Biochemist: This site on ClpS, the ATP-dependent Clp protease adapter from Sinorhizobium, mixes acidic and basic side chains with exposed backbone and small hydrophobic patches. How can an antibody Fv cover the greasy parts while satisfying the polar groups it takes out of water?

The target is: MSDNDAAAKPKIKTKPKLERPRLYKVMLVNDDYTPREFVVMVLKAVFHMSEETGYRVMMTAHKLGTSVVVVCARDIAESKAKEATELGKEAGFPLLFTTEPEE

The starting antibody is: VH: QVQLQQPGAELVMPGASVKLSCKASGYTFTDAFMHWVKQRPGEGLEWIGEIYPYDGDTNDNQKFKGKATLTVDKSSSTAYMQLSSLTSEDSAVYYCARRDLIFPDNSRKDYWGQGTSVTVSS VL: DIQMTQSPSSLSASLGGKVTITCKASQDIHDNLAWYQHKPGKGPRLLIHYATRLQPGIPSRFSGSGSGRDYSFSISNLEPVDIATYYCLQLLNGKTFGAGTKLELK

Predicted structure:
């Protein structure tokens, strides 16, 4: 006979906790090769940025190594990062966009 | 054709300041970052910082904050680095360098001055 | 700050031989690595950019490889003109030179 009532007793839940979806950052990674005009063109085409915003995102990556492009759902972030990176590859540039969780 | 002209040598007193020049020619001065690099005798290369001549914005190595100040004069296409409160640790060769934009052949070009030898004498 | 660990600090090798120099970054630098040759009395000379891409006019006996944090540079068929100090440089965030490798011929 055993009675296991100890520390395993669950707590009563009054409501399910509402959880928002985990968001992901798309990051532009600096490189010393891809032309500035090409980077801005990709930011405009894939991320719908204005030329001014695209330039600021590009310059932030230059100065800090990376720049946050957008924060969105994981599947969207991964899809857009892949699309933007492939545009660079097709043009012969090492342009890289990565994803990481927002904390 | 791209040239970065630096004075060959500077002899300075401890505790003083010196302003090193780098005159650029053969390209549009505001199109590229200008970098500064230090090399002490018998030691390796050390990046000091960079300046974008278009707007004067800088990105500096934390090690050199308070020691080195980067500026430009767009009208003379000249970059400057001021070294303050000089000590024997500052005796070195100082290079300016520009990293080029991508040319239509997808090449990247890199240009260096010949360096200025700074001697801090006692 | 990104640190670069370059080894060895010096090399001695024979004419016609091959040498390899390594650099390790403190974090992933996504191939943002250059290799420079530096001879006394001259400015440094860019040999390789973006880890593997040889500059125009640089002989094919120079090569670069690696990814992530770990990068290598090699010279084959060594010639007397290759006597120099060689540096890696990371360009992802700020700039950090490796400590350098002095190459001498036997």
């Amino acid at each position: 006979m055993s009675d296991n009532d100890a520390a395993a007793k669950p707590k009563i839940k009054t409501k399910p906790k509402l959880e928002r979806p985990r968001l992901y950052k798309v990051m532009l990674v600096n490189d010393d090769y891809t032309p500035r005009e090409f980077v801005v063109m990709v930011l405009k085409a894939v991320f719908h940025m204005s030329e001014e915003t695209g330039y600021r995102v590009m310059m932030t990556a230059h100065k800090l190594g990376t720049s946050v492009v957008v924060v969105c759902a994981r599947d969207i972030a991964e899809s857009k990062a892949k699309e933007a990176t492939e545009l660079g590859k097709e043009a012969g540039f090492p342009l890289l966009f990565t994803t990481e969780p927002e904390e | 054709q791209v040239q970065l002209q630096q004075p060959g040598a500077e002899l300075v007193m401890p505790g003083a300041s010196v302003k090193l020049s780098c005159k650029a020619s053969g390209y549009t001065f505001t199109d590229a970052f200008m970098h500064w690099v230090k090399q002490r005798p018998g030691e390796g290369l050390e990046w000091i910082g960079e300046i974008y001549p278009y707007d004067g914005d800088t990105n500096d190595n934390q090690k050199f904050k308070g020691k080195a100040t980067l500026t430009v004069d767009k009208s003379s296409s000249t970059a400057y680095m001021q070294l303050s409160s000089l000590t024997s640790e500052d005796s070195a060769v100082y290079y300016c360098a520009r990293r080029d934009l991508i040319f239509p052949d997808n090449s990247r070009k890199d240009y260096w001055g010949q360096g200025t030898s700074v001697t801090v004498s006692s | 700050d990104i640190q670069m660990t370059q080894s060895p600090s010096s090399l001695s090798a024979s004419l016609g031989g091959k040498v390899t120099i390594t650099c390790k970054a403190s974090q992933d630098i996504h191939d943002n690595l250059a290799w420079y040759q530096h001879k006394p009395g001259k400015g440094p000379r860019l040999l390789i950019h973006y880890a593997t891409r040889l500059q125009p006019g640089i002989p094919s006996r120079f090569s670069g490889s690696g990814s992530g944090r770990d990068y290598s540079f090699s010279i084959s068929n060594l010639e007397p003109v290759d006597i120099a100090t060689y540096y890696c440089l990371q360009l992802l965030n700020g700039k950090t030179f490796g400590a350098g490798t002095k190459l001498e011929l036997k």

Structural biologist: The structures and binding effects we discuss are inferred by computation, not observed. Numbering runs sequentially along each chain, and heavy and light always mean the antibody. Initially, heavy Arg99 and Arg108 pair with target Asp32, while the light chain meets the target around Asn30, Leu64 and Pro94. This design is our template until a mutant outranks it.

Biochemist: Is light Tyr50Trp + Leu91Pro likely to hurt the interaction?

Structural biologist: Yes, predicted binding falls sharply, so the template stays. Light Trp50 keeps the tyrosine's contact with target Pro94 and adds Asp31. Light Pro91 retains the backbone hydrogen bond to target Asn30 and also touches Asp32. These contacts don't explain the drop, though a larger ring or a stiffer loop might introduce strain.

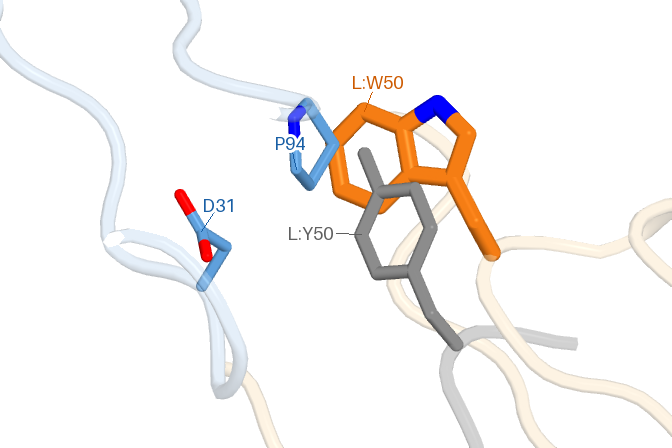
Light Tyr50Trp, with the old side chain gray, the new one orange, and target Asp31 and Pro94 blue. Here and below, any dashes link polar atoms that lie close in one sampled model; the text follows the consensus of the predictions, so the two can differ.

Biochemist: If heavy Asn59Gln + Ser107Asp + Arg108Lys were the only difference, would binding remain the same?

Structural biologist: No, it is predicted to increase, and this mutant becomes the template. Heavy 108 trades its salt bridge with target Asp32 for packing against Tyr33. Heavy Gln59 grazes target His62 as well as Lys63, and heavy 107 still has no lasting contact. Elsewhere, light Arg53 leaves target Tyr33 to hydrogen-bond with the Gly92 backbone, and heavy Glu50 packs against target His62. That rearrangement may outweigh a new repulsion between heavy Asp100 and target Asp32, but no single replacement can take the credit.

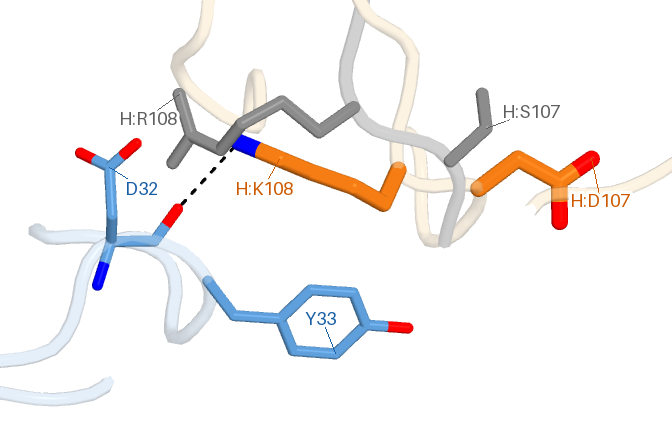
Heavy Arg108Lys and Ser107Asp, with target Asp32 and Tyr33.

Biochemist: After light Asn32Tyr + Arg53Met + Leu92Asp, how well does the antibody bind?

Structural biologist: Far less well, by prediction, and the template stands. There, light Asn32 and Arg53 hydrogen-bond to the target backbone at Asn30 and Gly92, and light Leu92 lies against target Gly65. The mutant cannot be placed reliably, so I can only suspect the loss of those polar groups and the cost of burying a carboxylate.

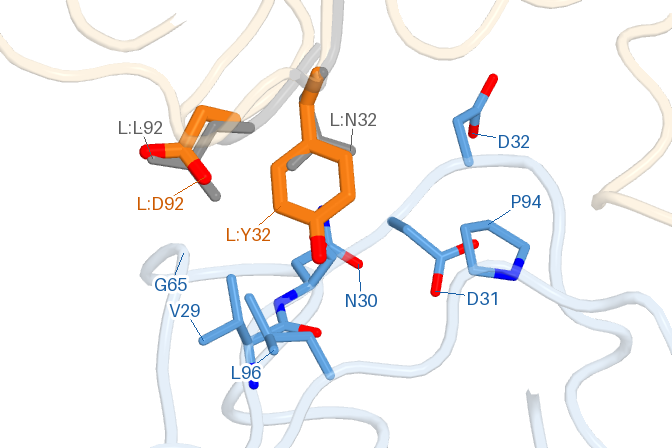
Light Asn32Tyr and Leu92Asp laid onto the template's pose, near target Asn30, Asp31 and Gly65.

Biochemist: Would heavy Tyr52Phe + Asp57Asn + Leu101Lys harm the interaction?

Structural biologist: Yes, the predicted harm is large, so we keep the template. No trustworthy complex emerges. Neutralizing heavy Asp57 would remove its salt bridge to target Lys63. Heavy Tyr52, against target Arg36, loses its hydroxyl, and heavy 101 becomes charged where leucine covers target Tyr33 and Pro35. Any of these could contribute.

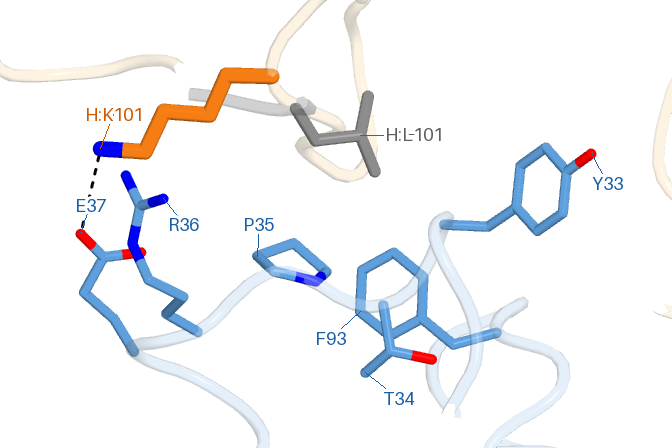
Heavy Leu101Lys, with target Tyr33, Pro35 and Arg36.

Biochemist: With only heavy Asp100Tyr + Lys108Leu changed, would binding stay the same?

Structural biologist: No, it is expected to decrease, and neither replacement is kept. Heavy 100 gives up a salt bridge to target Arg36, but escapes the repulsion from Asp32, hydrogen-bonds to that residue's backbone and packs against it and Tyr33. Heavy 108 touches target Tyr33 either way. With gains and losses mixed, the cause is unclear.

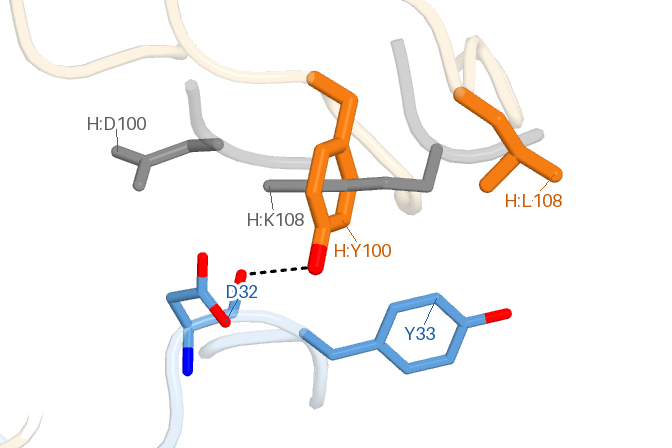
Heavy Asp100Tyr and Lys108Leu by target Asp32 and Tyr33, with the old binder laid onto the new pose.

Biochemist: How well does it bind after light Tyr50Leu + Leu92His?

Structural biologist: Much more weakly in the prediction, leaving the template unchanged. The mutant's placement is uncertain. In the template, light Tyr50 rests on target Pro94 and light Leu92 on target Gly65. Aromatic rings pack well on proline, and glycine lets a nonpolar neighbor approach closely, so both fits may suffer.

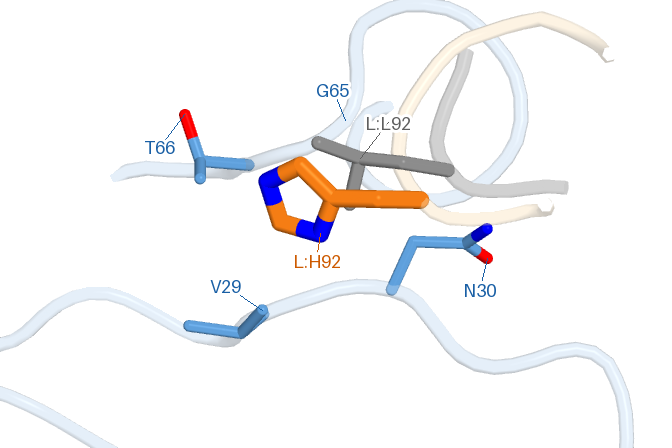
Light Leu92His, with target Val29, Asn30, Gly65 and Thr66.

Biochemist: Is light Asn32Thr + Tyr50Leu + Asn93Gly likely to weaken the interaction?

Structural biologist: Yes, modelled binding drops steeply, with no dependable geometry, and the template stays. Threonine may be too short for light Asn32's hydrogen bond to the target Asn30 backbone. The ring over target Pro94 goes too, and glycine removes the side chain where light Asn93 meets target Leu64.

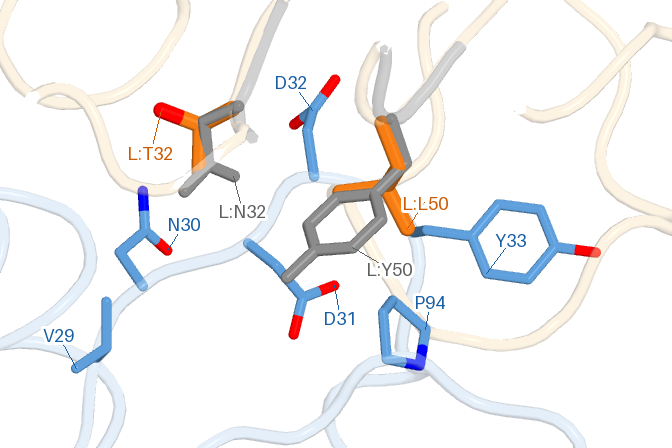
Light Asn32Thr and Tyr50Leu laid onto the template's pose, near target Asn30, Asp31 and Pro94.

Biochemist: If heavy Phe33Arg + heavy Asp100Phe + light Tyr50Gly were the only difference, would binding hold steady?

Structural biologist: No, a large decrease is predicted, so nothing carries forward. The new contacts are unresolved. Heavy Phe33 sits against target Arg36, Met59 and His62, and arginine there might repel Arg36 just as heavy Asp100's countercharge disappears. Glycine at light 50 also leaves no side chain for target Pro94.

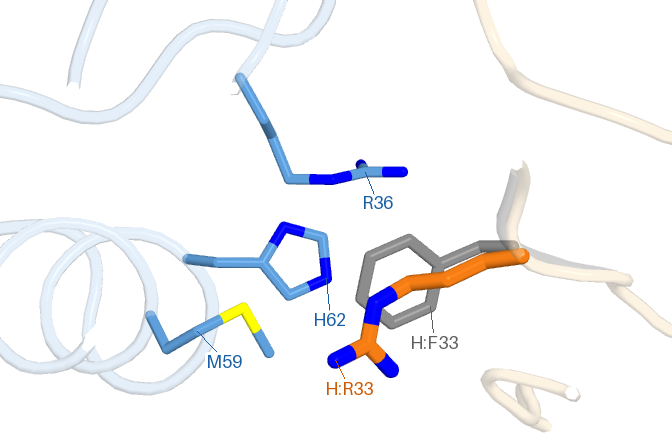
Heavy Phe33Arg laid onto the template's pose, with target Arg36, Met59 and His62.

Biochemist: After light Leu91Val + Asn93Arg, how well does it bind?

Structural biologist: Better, by prediction, making this the new template. Light Val91 still touches target Asp32 but lacks the earlier backbone hydrogen bond to Asn30. Light Arg93 lies against target Leu64, as asparagine does. Arginine's long hydrocarbon stem may suit leucine, but the contacts alone don't explain the gain or separate the replacements.

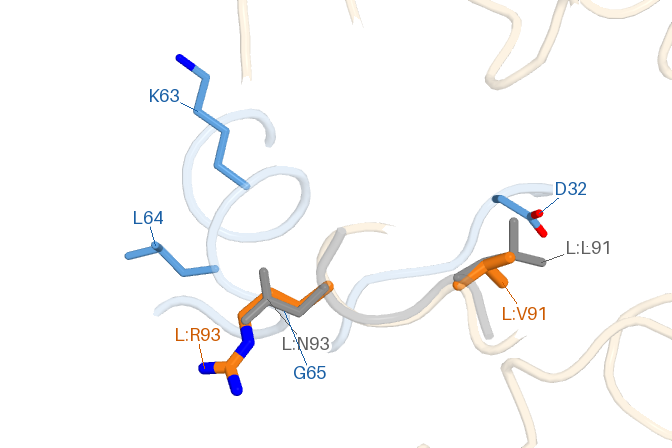
Light Asn93Arg and Leu91Val, with target Asp32, Lys63, Leu64 and Gly65.

Biochemist: Is heavy Glu50His + heavy Thr58Glu + light Leu92Val likely to hurt?

Structural biologist: Yes, severely in the prediction, which finds no convincing arrangement. We keep the template, where heavy Glu50 hydrogen-bonds to target His62 and heavy Thr58 only brushes target Lys63. Histidine may not reproduce that bond, and the shorter, branched valine at light 92 may fit target Gly65 poorly.

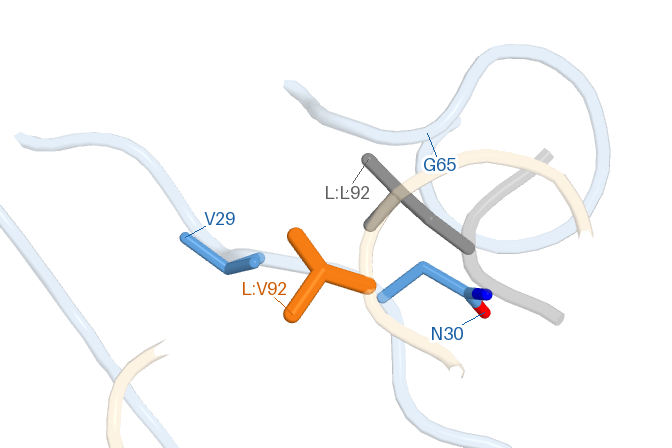
Light Leu92Val, with target Val29, Asn30 and Gly65.

Biochemist: Would binding remain the same with just heavy Asp100Asn + Phe103Tyr?

Structural biologist: Yes, it is predicted to be about the same, so the template is retained. Heavy Asn100 loses both the attraction to target Arg36 and the repulsion from Asp32, whose backbone it now hydrogen-bonds. Either ring at heavy 103 touches target Glu37. The effects may cancel, suggesting that this salt bridge is dispensable.

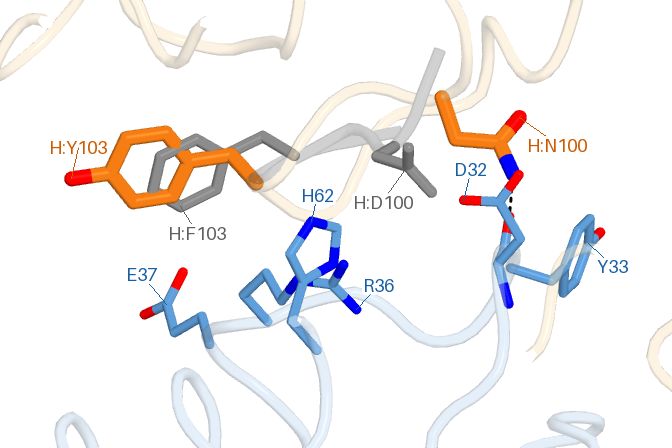
Heavy Asp100Asn and Phe103Tyr, with target Asp32, Arg36 and Glu37.

Biochemist: How does it bind after heavy Phe103Asn + light Tyr50Leu + light Val91Arg?

Structural biologist: Computed binding is far weaker, and the template stands. Light Arg91 gains a salt bridge to target Asp32, but heavy 103 loses target Glu37. Light Leu50 touches target Tyr33 and Pro94 without tyrosine's hydrogen bond to the Pro94 backbone, and light Arg53 lets go of target Gly92 and Pro94. The new charge pair apparently cannot compensate.

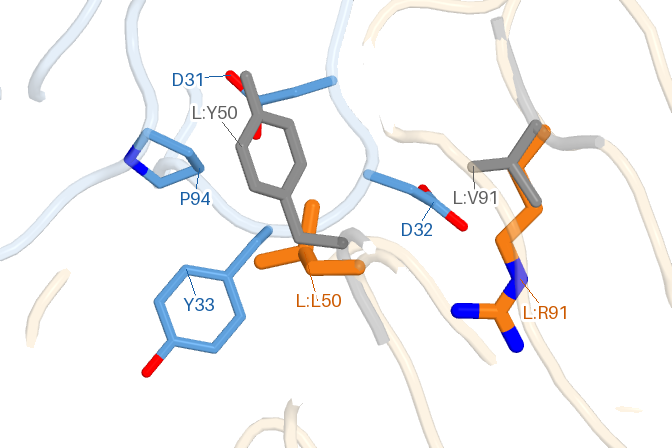
Light Tyr50Leu and Val91Arg, with target Asp32, Tyr33 and Pro94.

Biochemist: Would heavy Asp100Gln + heavy Lys108Thr + light Arg93Phe damage the interaction?

Structural biologist: Yes, a large loss is predicted, so the template stays. Heavy Gln100 touches target Asp32 but gives up Arg36 and His62, while heavy 108 has no persistent contact before or after. Light 93 shifts from target Leu64 to Gly65, and light Arg53 again releases target Gly92 and Pro94. Since the salt bridge seems dispensable, these light chain changes may matter more.

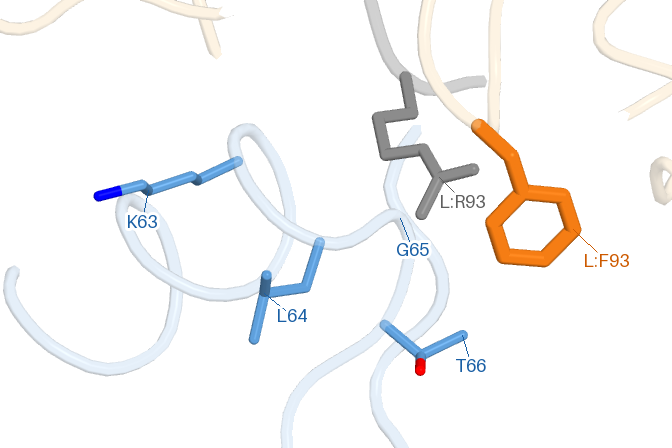
Light Arg93Phe, with target Lys63, Leu64 and Gly65.

Biochemist: If heavy Asp57Ser + heavy Lys108Gln + light Tyr50Phe + light Leu92Trp were the only difference, would binding be unchanged?

Structural biologist: No, it is expected to fall greatly, and none is adopted. Without a credible complex, I infer from the template. Heavy Ser57 cannot form the salt bridge to target Lys63, light Phe50 has no hydroxyl for the target Pro94 backbone, and light Trp92 may crowd target Gly65. Heavy Lys108 has no stable contact to lose.

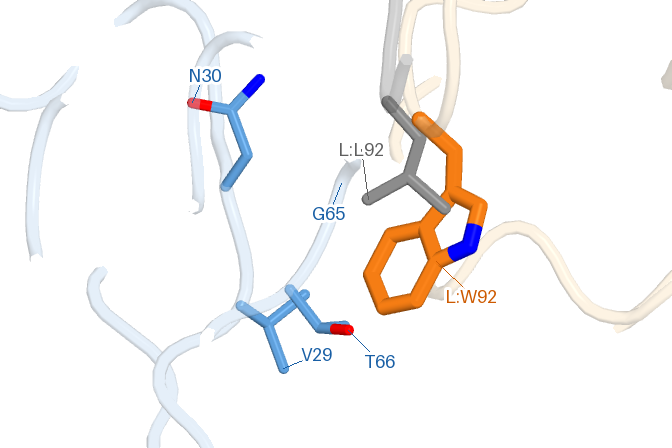
Light Leu92Trp laid onto the template's pose, with target Asn30, Gly65 and Thr66.

Biochemist: After heavy Phe29Ser + heavy Phe33Leu + heavy Arg99Gln + light Lys95Arg, how well does it bind?

Structural biologist: Better than before, by prediction, and it becomes the template. Heavy 33 goes from packing against target Met59 and His62 to skimming Arg36 and His62. Heavy 99 loses its salt bridge and, like light Arg95, only grazes target Asp32. Heavy 29 remains out of steady contact, and heavy Asp100 loses its pairing with target Arg36. Meanwhile heavy Leu101 settles against target Arg36, and target Tyr33 gains packing from heavy Phe103 and a hydrogen bond from the heavy Asn106 backbone. The third heavy loop may be seated better, though the responsible replacement is unknown.

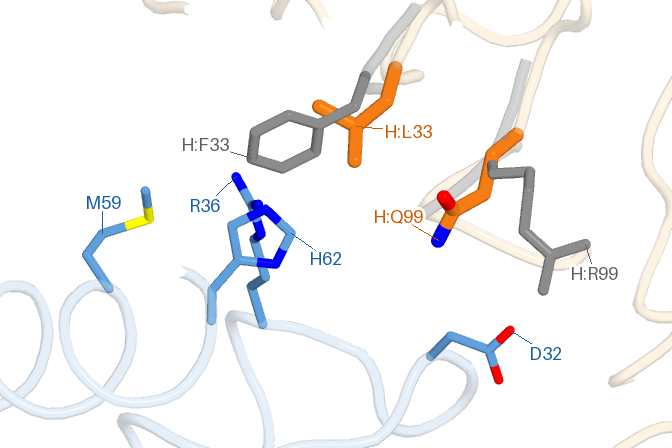
Heavy Phe33Leu and Arg99Gln, with target Asp32, Arg36, Met59 and His62.

Biochemist: Which design comes out best overall?

Structural biologist: That one, with a confidently modelled interface and far better predicted binding than the start. It carries heavy Phe29Ser + Phe33Leu + Asn59Gln + Arg99Gln + Ser107Asp + Arg108Lys and light Leu91Val + Asn93Arg + Lys95Arg.

Its sequence is: VH: QVQLQQPGAELVMPGASVKLSCKASGYTSTDALMHWVKQRPGEGLEWIGEIYPYDGDTQDNQKFKGKATLTVDKSSSTAYMQLSSLTSEDSAVYYCARQDLIFPDNDKKDYWGQGTSVTVSS VL: DIQMTQSPSSLSASLGGKVTITCKASQDIHDNLAWYQHKPGKGPRLLIHYATRLQPGIPSRFSGSGSGRDYSFSISNLEPVDIATYYCLQVLRGRTFGAGTKLELK

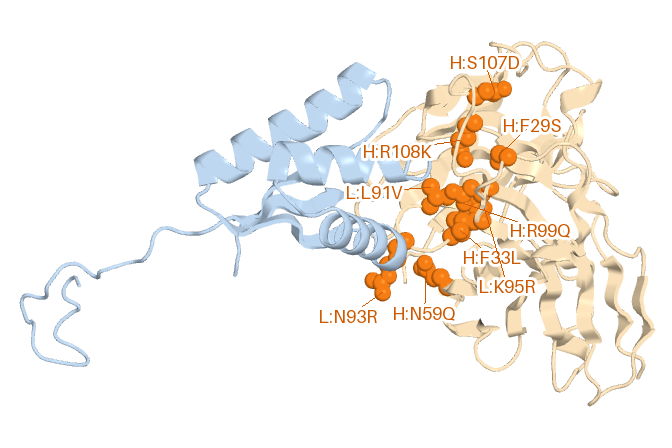
The whole final complex, with the target pale blue, the binder pale orange and side chains differing from the start as orange spheres.

Biochemist: So what does this target want from a binder?

Structural biologist: The predictions favor a light chain that combines close packing with backbone hydrogen bonds: Tyr50 on target Pro94, Asn32 at target Asn30, and Leu92 at target Asn30 and Gly65. Around them, light His30 covers target Val29 and Leu96, compact light Val91 meets target Asp32, and long light Arg93 lies on target Leu64.

On the heavy chain, they favor acidic Glu50 and Asp57 facing target His62 and Lys63, with Gln59 bonding to the latter's backbone. Nonpolar heavy Leu101 and Phe103 cover target Arg36 and Tyr33, and heavy Lys108 ends up paired with target Asp32.

They disfavor replacing light Tyr50 or Leu92, even conservatively, and disturbing light Asn32 or those heavy chain acids, although each warning comes from mutants with several replacements. Nor do they reward simply adding salt bridges, since one mutant gains a bridge and fares far worse, while another sheds some and improves.